Substitutions in a minibinder against a PhnB-like protein

A lone tryptophan lies among the strands, helices and loops that make up the binding site on the target, a PhnB-like domain-containing protein from Microbacterium. Facing it is a 66-residue minibinder with two strands and two helices. All structures and binding changes described here are computed predictions, not laboratory measurements.

Target sequence: MGFNGQAADALAFYQGVFGGKLDITRYSEMPMEEAPGEPDWVMHGQLELDNGITLMAADGPESRTSGNVEICLYGDDQAELEGLFQKLGEGGTVALPFEPAPWGSWFGQLTDRFGIVWMLEGGSAE

Starting binder: LNPDHDYEAIVTIYKDGMRMVFELKGKFAVRFIDMMLERMKEGLSPEEMTEASLDFLLYLASQPHN

Predicted starting complex, target first:
Amino acid sequence: MGFNGQAADALAFYQGVFGGKLDITRYSEMPMEEAPGEPDWVMHGQLELDNGITLMAADGPESRTSGNVEICLYGDDQAELEGLFQKLGEGGTVALPFEPAPWGSWFGQLTDRFGIVWMLEGGSAE
Amino acid sequence: LNPDHDYEAIVTIYKDGMRMVFELKGKFAVRFIDMMLERMKEGLSPEEMTEASLDFLLYLASQPHN
């Protein structure tokens, strides 16, 4: 028994609990000479809830060796994001300092003391 | 976090051989980040933090908008 449909089963279960619009795309549906992974694995599944939350899931080989949580936070206030970046980084490791990025916003990346990876982006790098 | 600011959080959880991604906008993003900051004051293990994050995301999924 493979793990095909694990993401699909989870999203269908959550749709039954929370409602929402479910869209599933499997690797077998892509016009590729050789699809990566198992053909029946979910390449991208998306459940769009009525309250505005989007839940996405995909099947793939498990190769993670650290952190079970990754968070990307986007905001519009640079000073608030910088303060948050400093607070989150206490006891952790800064991979990229919170600084102006080439694409015009501020960006930073850290791993906090729990092993959670945070990427913060926002504000205008004038 | 100031709930009047425009926030979006994309939270990825790896659990049970599955990658789950939650996209939270507006007040839901603020509520999630505020919860994370409060739970970080506790002596939780990394595994406990993962469970707390997922539990709260599912709680938020059950809430009405606004």

In the starting model, the binder's first strand pairs with the target backbone from N68 to Y74, and its second with the stretch from T54 to A58. Its helices cover hydrophobic target residues, including F18, L84, F114 and the tryptophan, W118. Each round makes substitutions in the incumbent, the best binder so far.

Round 1 combines H5S, V21T and M40R, and this form is predicted to perform better against the target than the starting design. On the first helix, R40 keeps methionine's contacts with target L88 and F114, while adding a salt bridge to target D112 and a hydrogen bond to the L88 backbone. In the binder's opening loop, S5 gives up a hydrogen bond to target E80, and on the second strand T21 meets target M56 as valine did. Arginine's long stem and charged tip plausibly suit this partly polar patch, though its effect is not isolated. All three substitutions are carried forward.

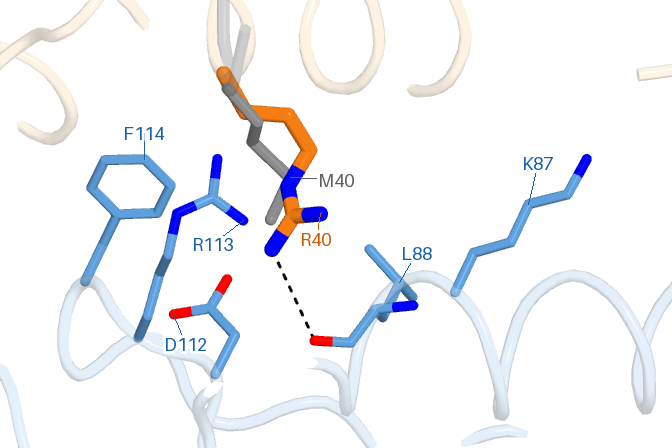
M40R beside target L88, D112 and F114, with the old side chain gray, the new one orange and target residues blue. Here and below, any dashes link polar atoms that lie close in one sampled model; the text follows the consensus of the predictions, so the two can differ.

Round 2 tries T12K and L58S, which make a poorer predicted binder than the incumbent. On the first strand, K12 keeps the backbone bond to target E70 and now rests against that residue. On the second helix, L58 lay against target Y14 and F18, which the small, polar serine hardly reaches. Uncovering these aromatic rings is a likely cost, and binder R40 also loses hydrogen bonds.

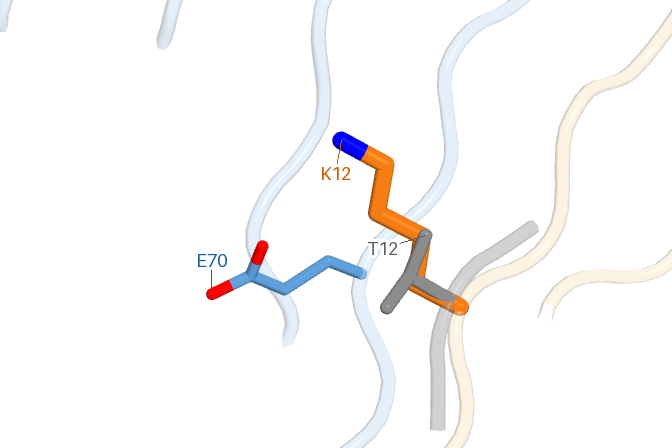
T12K beside target E70.

With F22D and E23H in round 3, the binder is predicted to hold the target far more loosely. Both sit on the second strand. H23 preserves the backbone bond to target T54, and D22 still touches target L55, so the contacts alone explain little. A reasonable inference is that a carboxylate is costly against a leucine that previously met a phenyl ring.

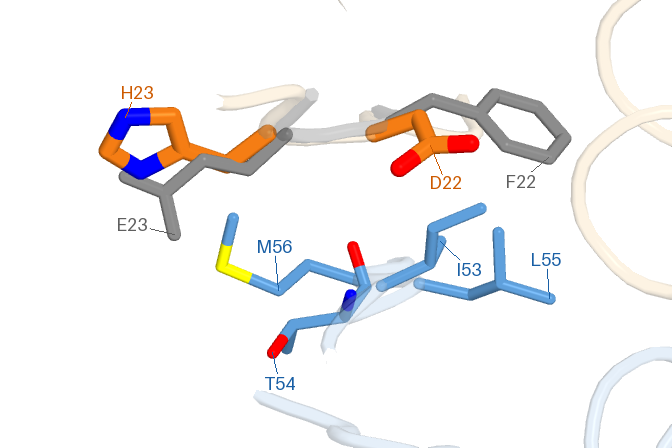
F22D and E23H with target I53, T54, L55 and M56.

In round 4, E8V and I33V together are neutral for predicted binding. On the first strand, V8 keeps the backbone bond to target Y74 and leans on that residue, while binder I10 shifts away from it. On the first helix, the shorter V33 retains target L73 but trades W118 for L84. These hydrophobic exchanges may cancel out, and the incumbent stays.

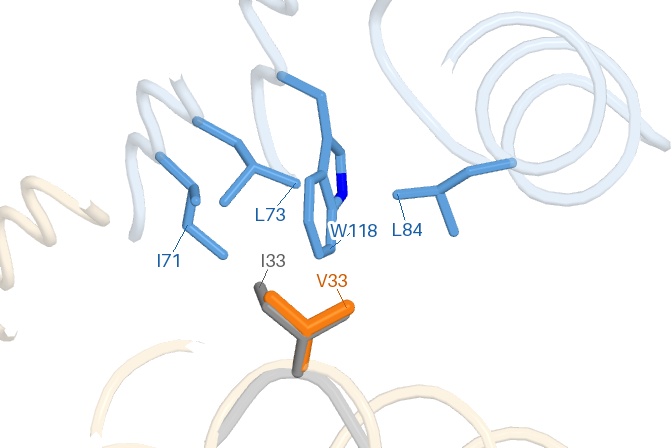
I33V among target I71, L73, L84 and W118.

Round 5 introduces R19Y, A61G and P64M, a form predicted to perform worse than the incumbent. On the second strand, Y19 touches target A58 but lacks the backbone bond that arginine made there. On the second helix, G61 keeps its bond to target N51 but, having no methyl group, loses target F18. Binder loop position 64 only grazes the target with either side chain. Either loss could contribute, as could glycine's tendency to loosen helices.

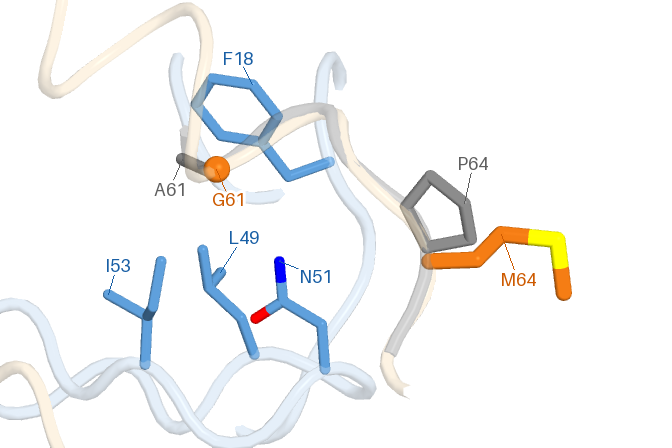
A61G and P64M near target F18, L49, N51 and I53.

In round 6, T21D, F22L and L24F make a far poorer predicted binder than the incumbent. Along the second strand, D21 still pairs with target M56 and F24 still meets target I53, but L22 draws back from target L55. Contacts with target V69 and W118 are lost elsewhere, suggesting that the reshuffled bulk disturbs packing beyond the strand itself.

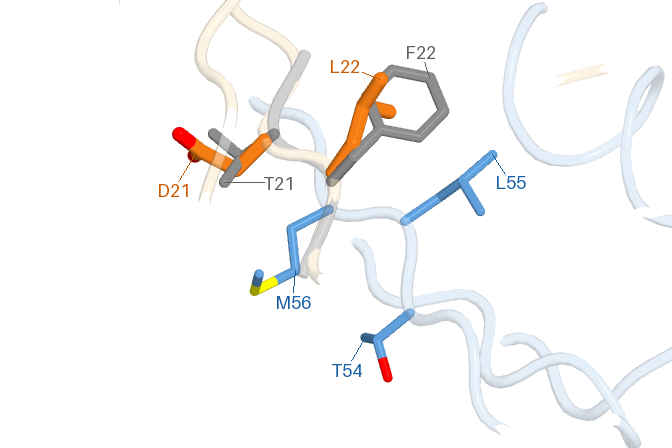
T21D and F22L beside target T54, L55 and M56.

Once L37D and M49R are introduced in round 7, the modelled binding is far looser. On the first helix, D37 exchanges leucine's contact with target L84 for a salt bridge to target K87. On the second, R49 stays against target F114 and I116 and bonds to the F114 backbone, while binder P46 loses its contact with that residue. The new polar bonds apparently cannot repay the cost of placing charges on a hydrophobic surface.

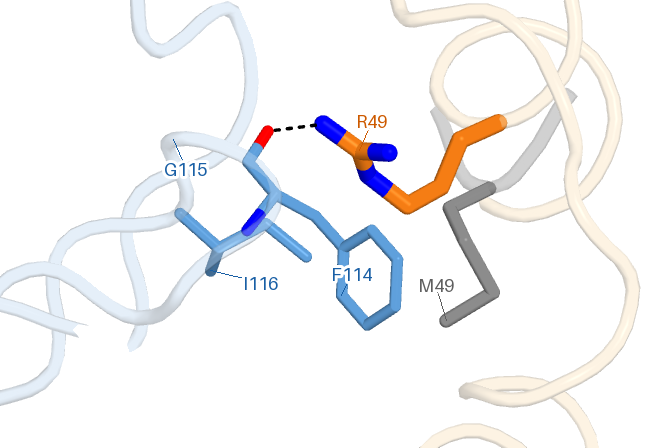
M49R beside target F114, G115 and I116.

Round 8 pairs E8K with R40E, which hurts predicted binding. Binder K8 keeps its backbone bond to target Y74 and adds packing there. Binder E40 loses arginine's hold on target L88 and sets a negative charge near target D112, where there was a salt bridge. Repulsion and lost packing at position 40 offer the likelier explanation.

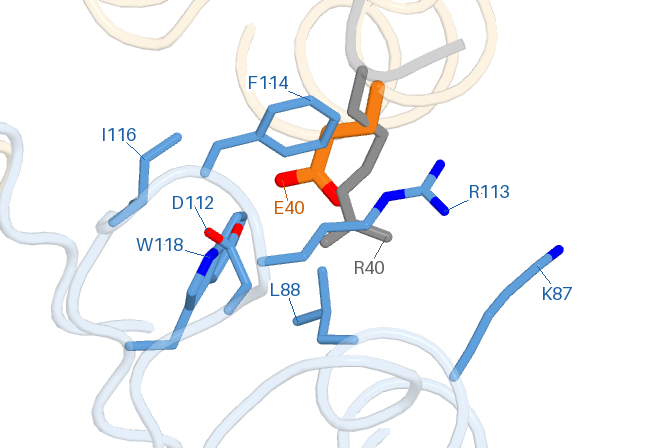
R40E among target L88, D112, R113 and F114.

Round 9 brings L37M and S53I, and this form is predicted to outperform the incumbent. Where binder L37 met only target L84, the longer, flexible methionine also reaches K87 and L88. On the second helix, I53 brushes target V69 and I116, where serine had no lasting contact. Fuller hydrophobic coverage from either or both may explain the gain, which comes even though binder R40 loses its salt bridge. Both substitutions join the incumbent.

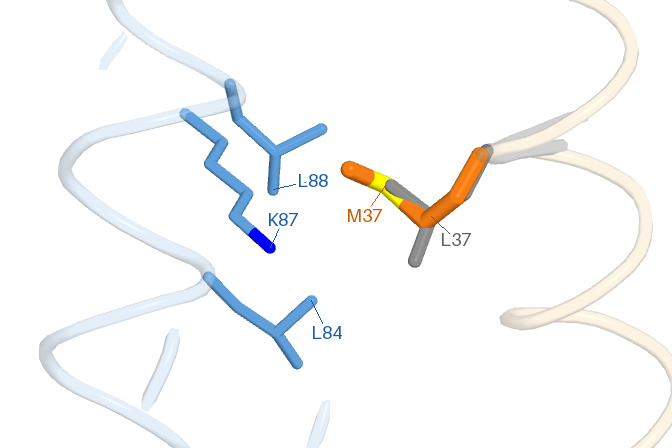
L37M beside target L84, K87 and L88.

In round 10, I10Y and F32Y yield a poorer predicted binder than the new incumbent. On the first strand, Y10 retains the contacts with target C72 and Y74, and on the first helix Y32 still meets target I71. Binder R40 even regains its salt bridge. The contacts do not explain the decline.

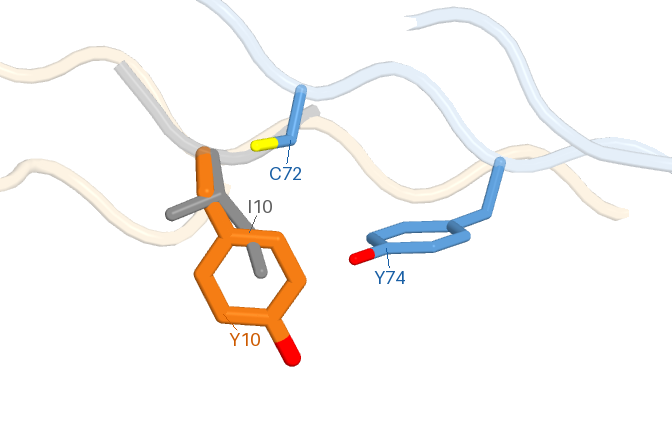
I10Y beside target C72 and Y74.

With I10T and D34E in round 11, the binder is expected to bind about as before. Binder T10 keeps the backbone bond to target C72 but loses isoleucine's packing against target Y74, which suggests that this packing is dispensable. Position 34, on the first helix, makes no lasting target contact with either acid. Neither substitution is adopted in this round.

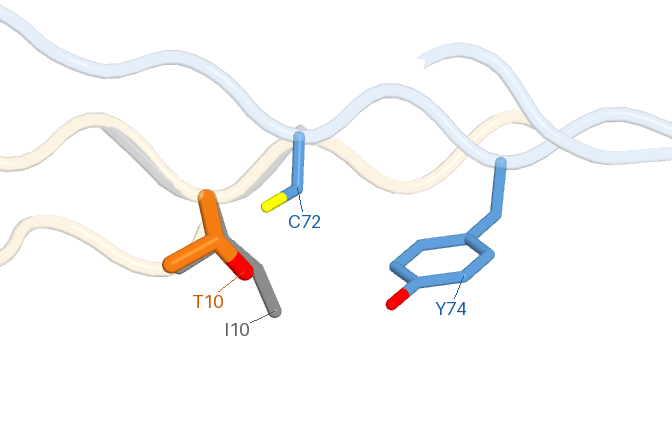
I10T beside target C72 and Y74.

In round 12, Y14L with R40W hurts predicted binding. On the binder's first strand, L14 stays paired with target N68 but loses tyrosine's packing and hydrogen bond with target E70. Binder W40 spreads over target L88, D112, R113 and F114, yet lacks arginine's bonds to the backbone of target K87 and L88. Both substitutions remove polar contacts, and either could be responsible.

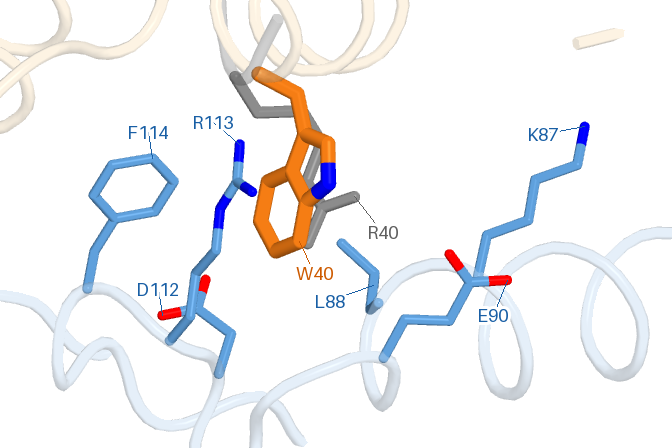
R40W among target K87, L88, D112, R113 and F114.

Round 13 combines M20F, F22L and F32Q, a form predicted to perform far worse than the incumbent. On the second strand, F20 gains packing against target A10 and A57, and L22 this time stays on target L55. Binder Q32, however, almost loses target I71, and binder I33 loses target W118. Removing the rings at 22 and 32 probably weakens the hydrophobic core shared by the two proteins, although crowding by F20 cannot be excluded.

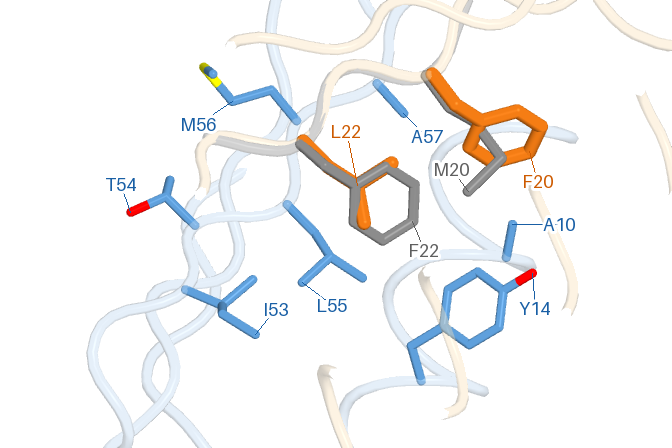
M20F and F22L near target A10, Y14, L55 and A57.

In round 14, E23D and T50N give a binder predicted to be roughly equivalent to the incumbent, which stays. Binder D23 keeps its backbone bond to target T54, and its packing moves there from target M56. On the second helix, N50 loses threonine's bond to the backbone of target G67 and most of its contact with target V69. These side-chain contacts appear to matter little.

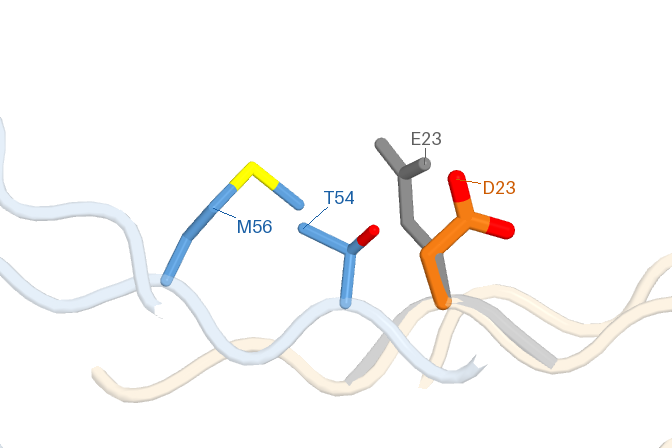
E23D beside target T54 and M56.

With I10T and D16G in round 15, the binder is predicted to hold the target more tightly. Binder T10 again keeps its bond to target C72 and releases target Y74. In the loop between the binder's strands, G16 loses a backbone hydrogen bond to target Q6 and only skims target E62, so the contacts do not account for the gain. Because I10T was neutral alongside D34E, glycine is the likelier cause, perhaps by easing the turn. Both substitutions are carried forward.

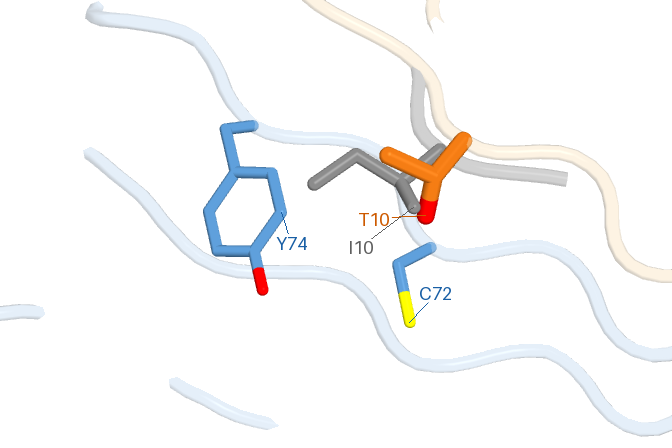
I10T with target C72 and Y74.

In round 16, R19A and F32H hurt predicted binding. Binder A19 preserves the backbone bond to target A58 but loses arginine's packing there, while H32 has no lasting contact in place of phenylalanine's with target I71. Tyrosine, glutamine and histidine at 32 have now all appeared in poorer designs. This suggests a preference for a nonpolar ring, though each came with other substitutions.

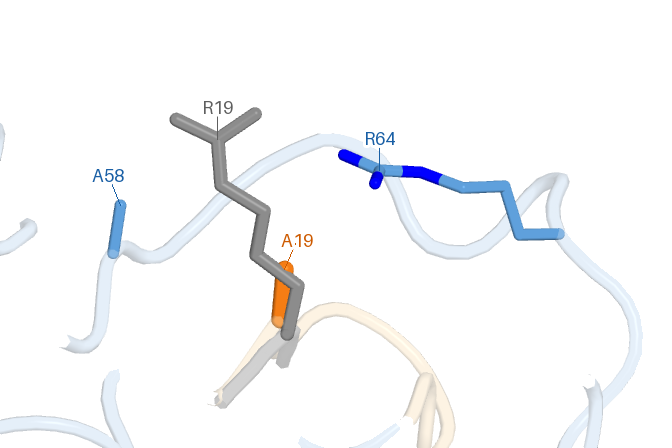
R19A near target A58 and R64.

Round 17 pairs R40W with P46L, and this form is predicted to perform far worse than the incumbent. Binder W40 again forfeits the bonds to the backbone of target K87 and L88. Early in the second helix, L46 touches target F114 as proline did. The size of the drop is not clear from the contacts, but proline may help to set the start of that helix.

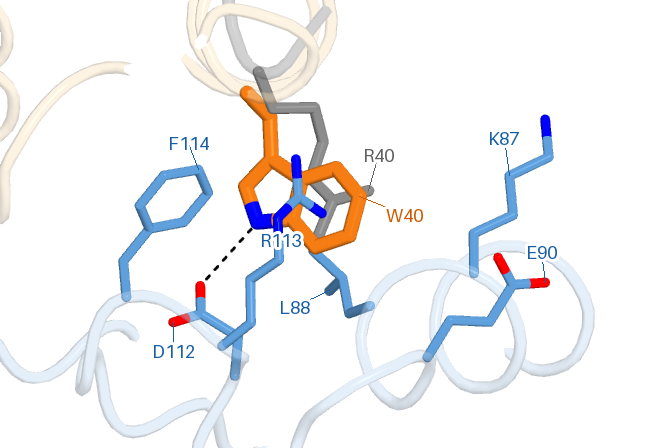
R40W beside target K87, L88, R113 and F114.

In round 18, N2K, Y14W and M49N make a poorer predicted binder than the incumbent. In the opening loop, K2 adds a salt bridge to target D77. Binder W14 gains a backbone bond to target G67 but loses tyrosine's hydrogen bonds to target R64 and E70. Binder N49 largely withdraws from target F114, and binder R40 loses target K87 and L88. As in round 7, new polar contacts seem not to offset the disturbance around target F114.

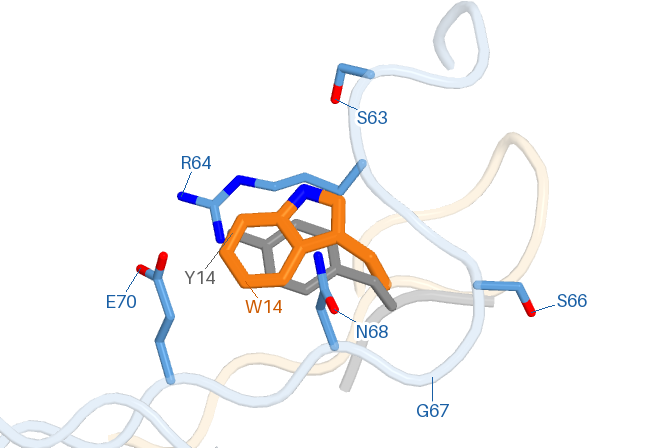
Y14W among target R64, G67, N68 and E70.

The best design overall is the incumbent from round 15, which carries H5S, I10T, D16G, V21T, L37M, M40R and S53I. It is predicted to bind far better than the starting design, and its interface is modelled with confidence.

Final binder: LNPDSDYEATVTIYKGGMRMTFELKGKFAVRFIDMMMERRKEGLSPEEMTEAILDFLLYLASQPHN

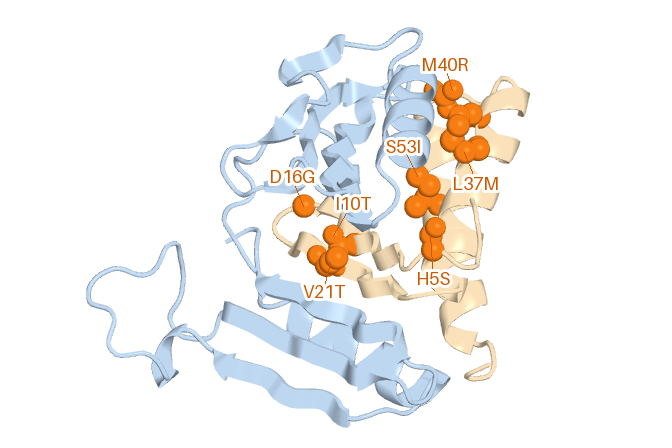
The whole final complex, with the target pale blue, the binder pale orange and side chains that differ from the start as orange spheres.

Against this target, the predictions favor a binder that pairs with both strand edges, through the backbone at binder positions 8, 10, 12 and 14 on one side and 19, 21 and 23 on the other. Since substitutions always came in groups, the side-chain preferences are inferences. Positions 8, 10 and 23 tolerate some variation, and glycine appears to suit the turn at 16. The favored hydrophobic side chains are phenylalanine at 22 and 32 against target L55 and I71, methionine at 37 against target L84 and L88, proline at 46 and methionine at 49 against target F114, isoleucine at 53, and leucine at 58 against target Y14 and F18.

Where the site turns polar, the predictions favor side chains that both pack and form hydrogen bonds: tyrosine at binder position 14 for target R64 and E70, and arginine at 40 for target K87 and L88. They disfavor charged or polar replacements at the hydrophobic positions, even when a salt bridge results, as well as glutamate or tryptophan at 40 and changes that break the backbone pairing.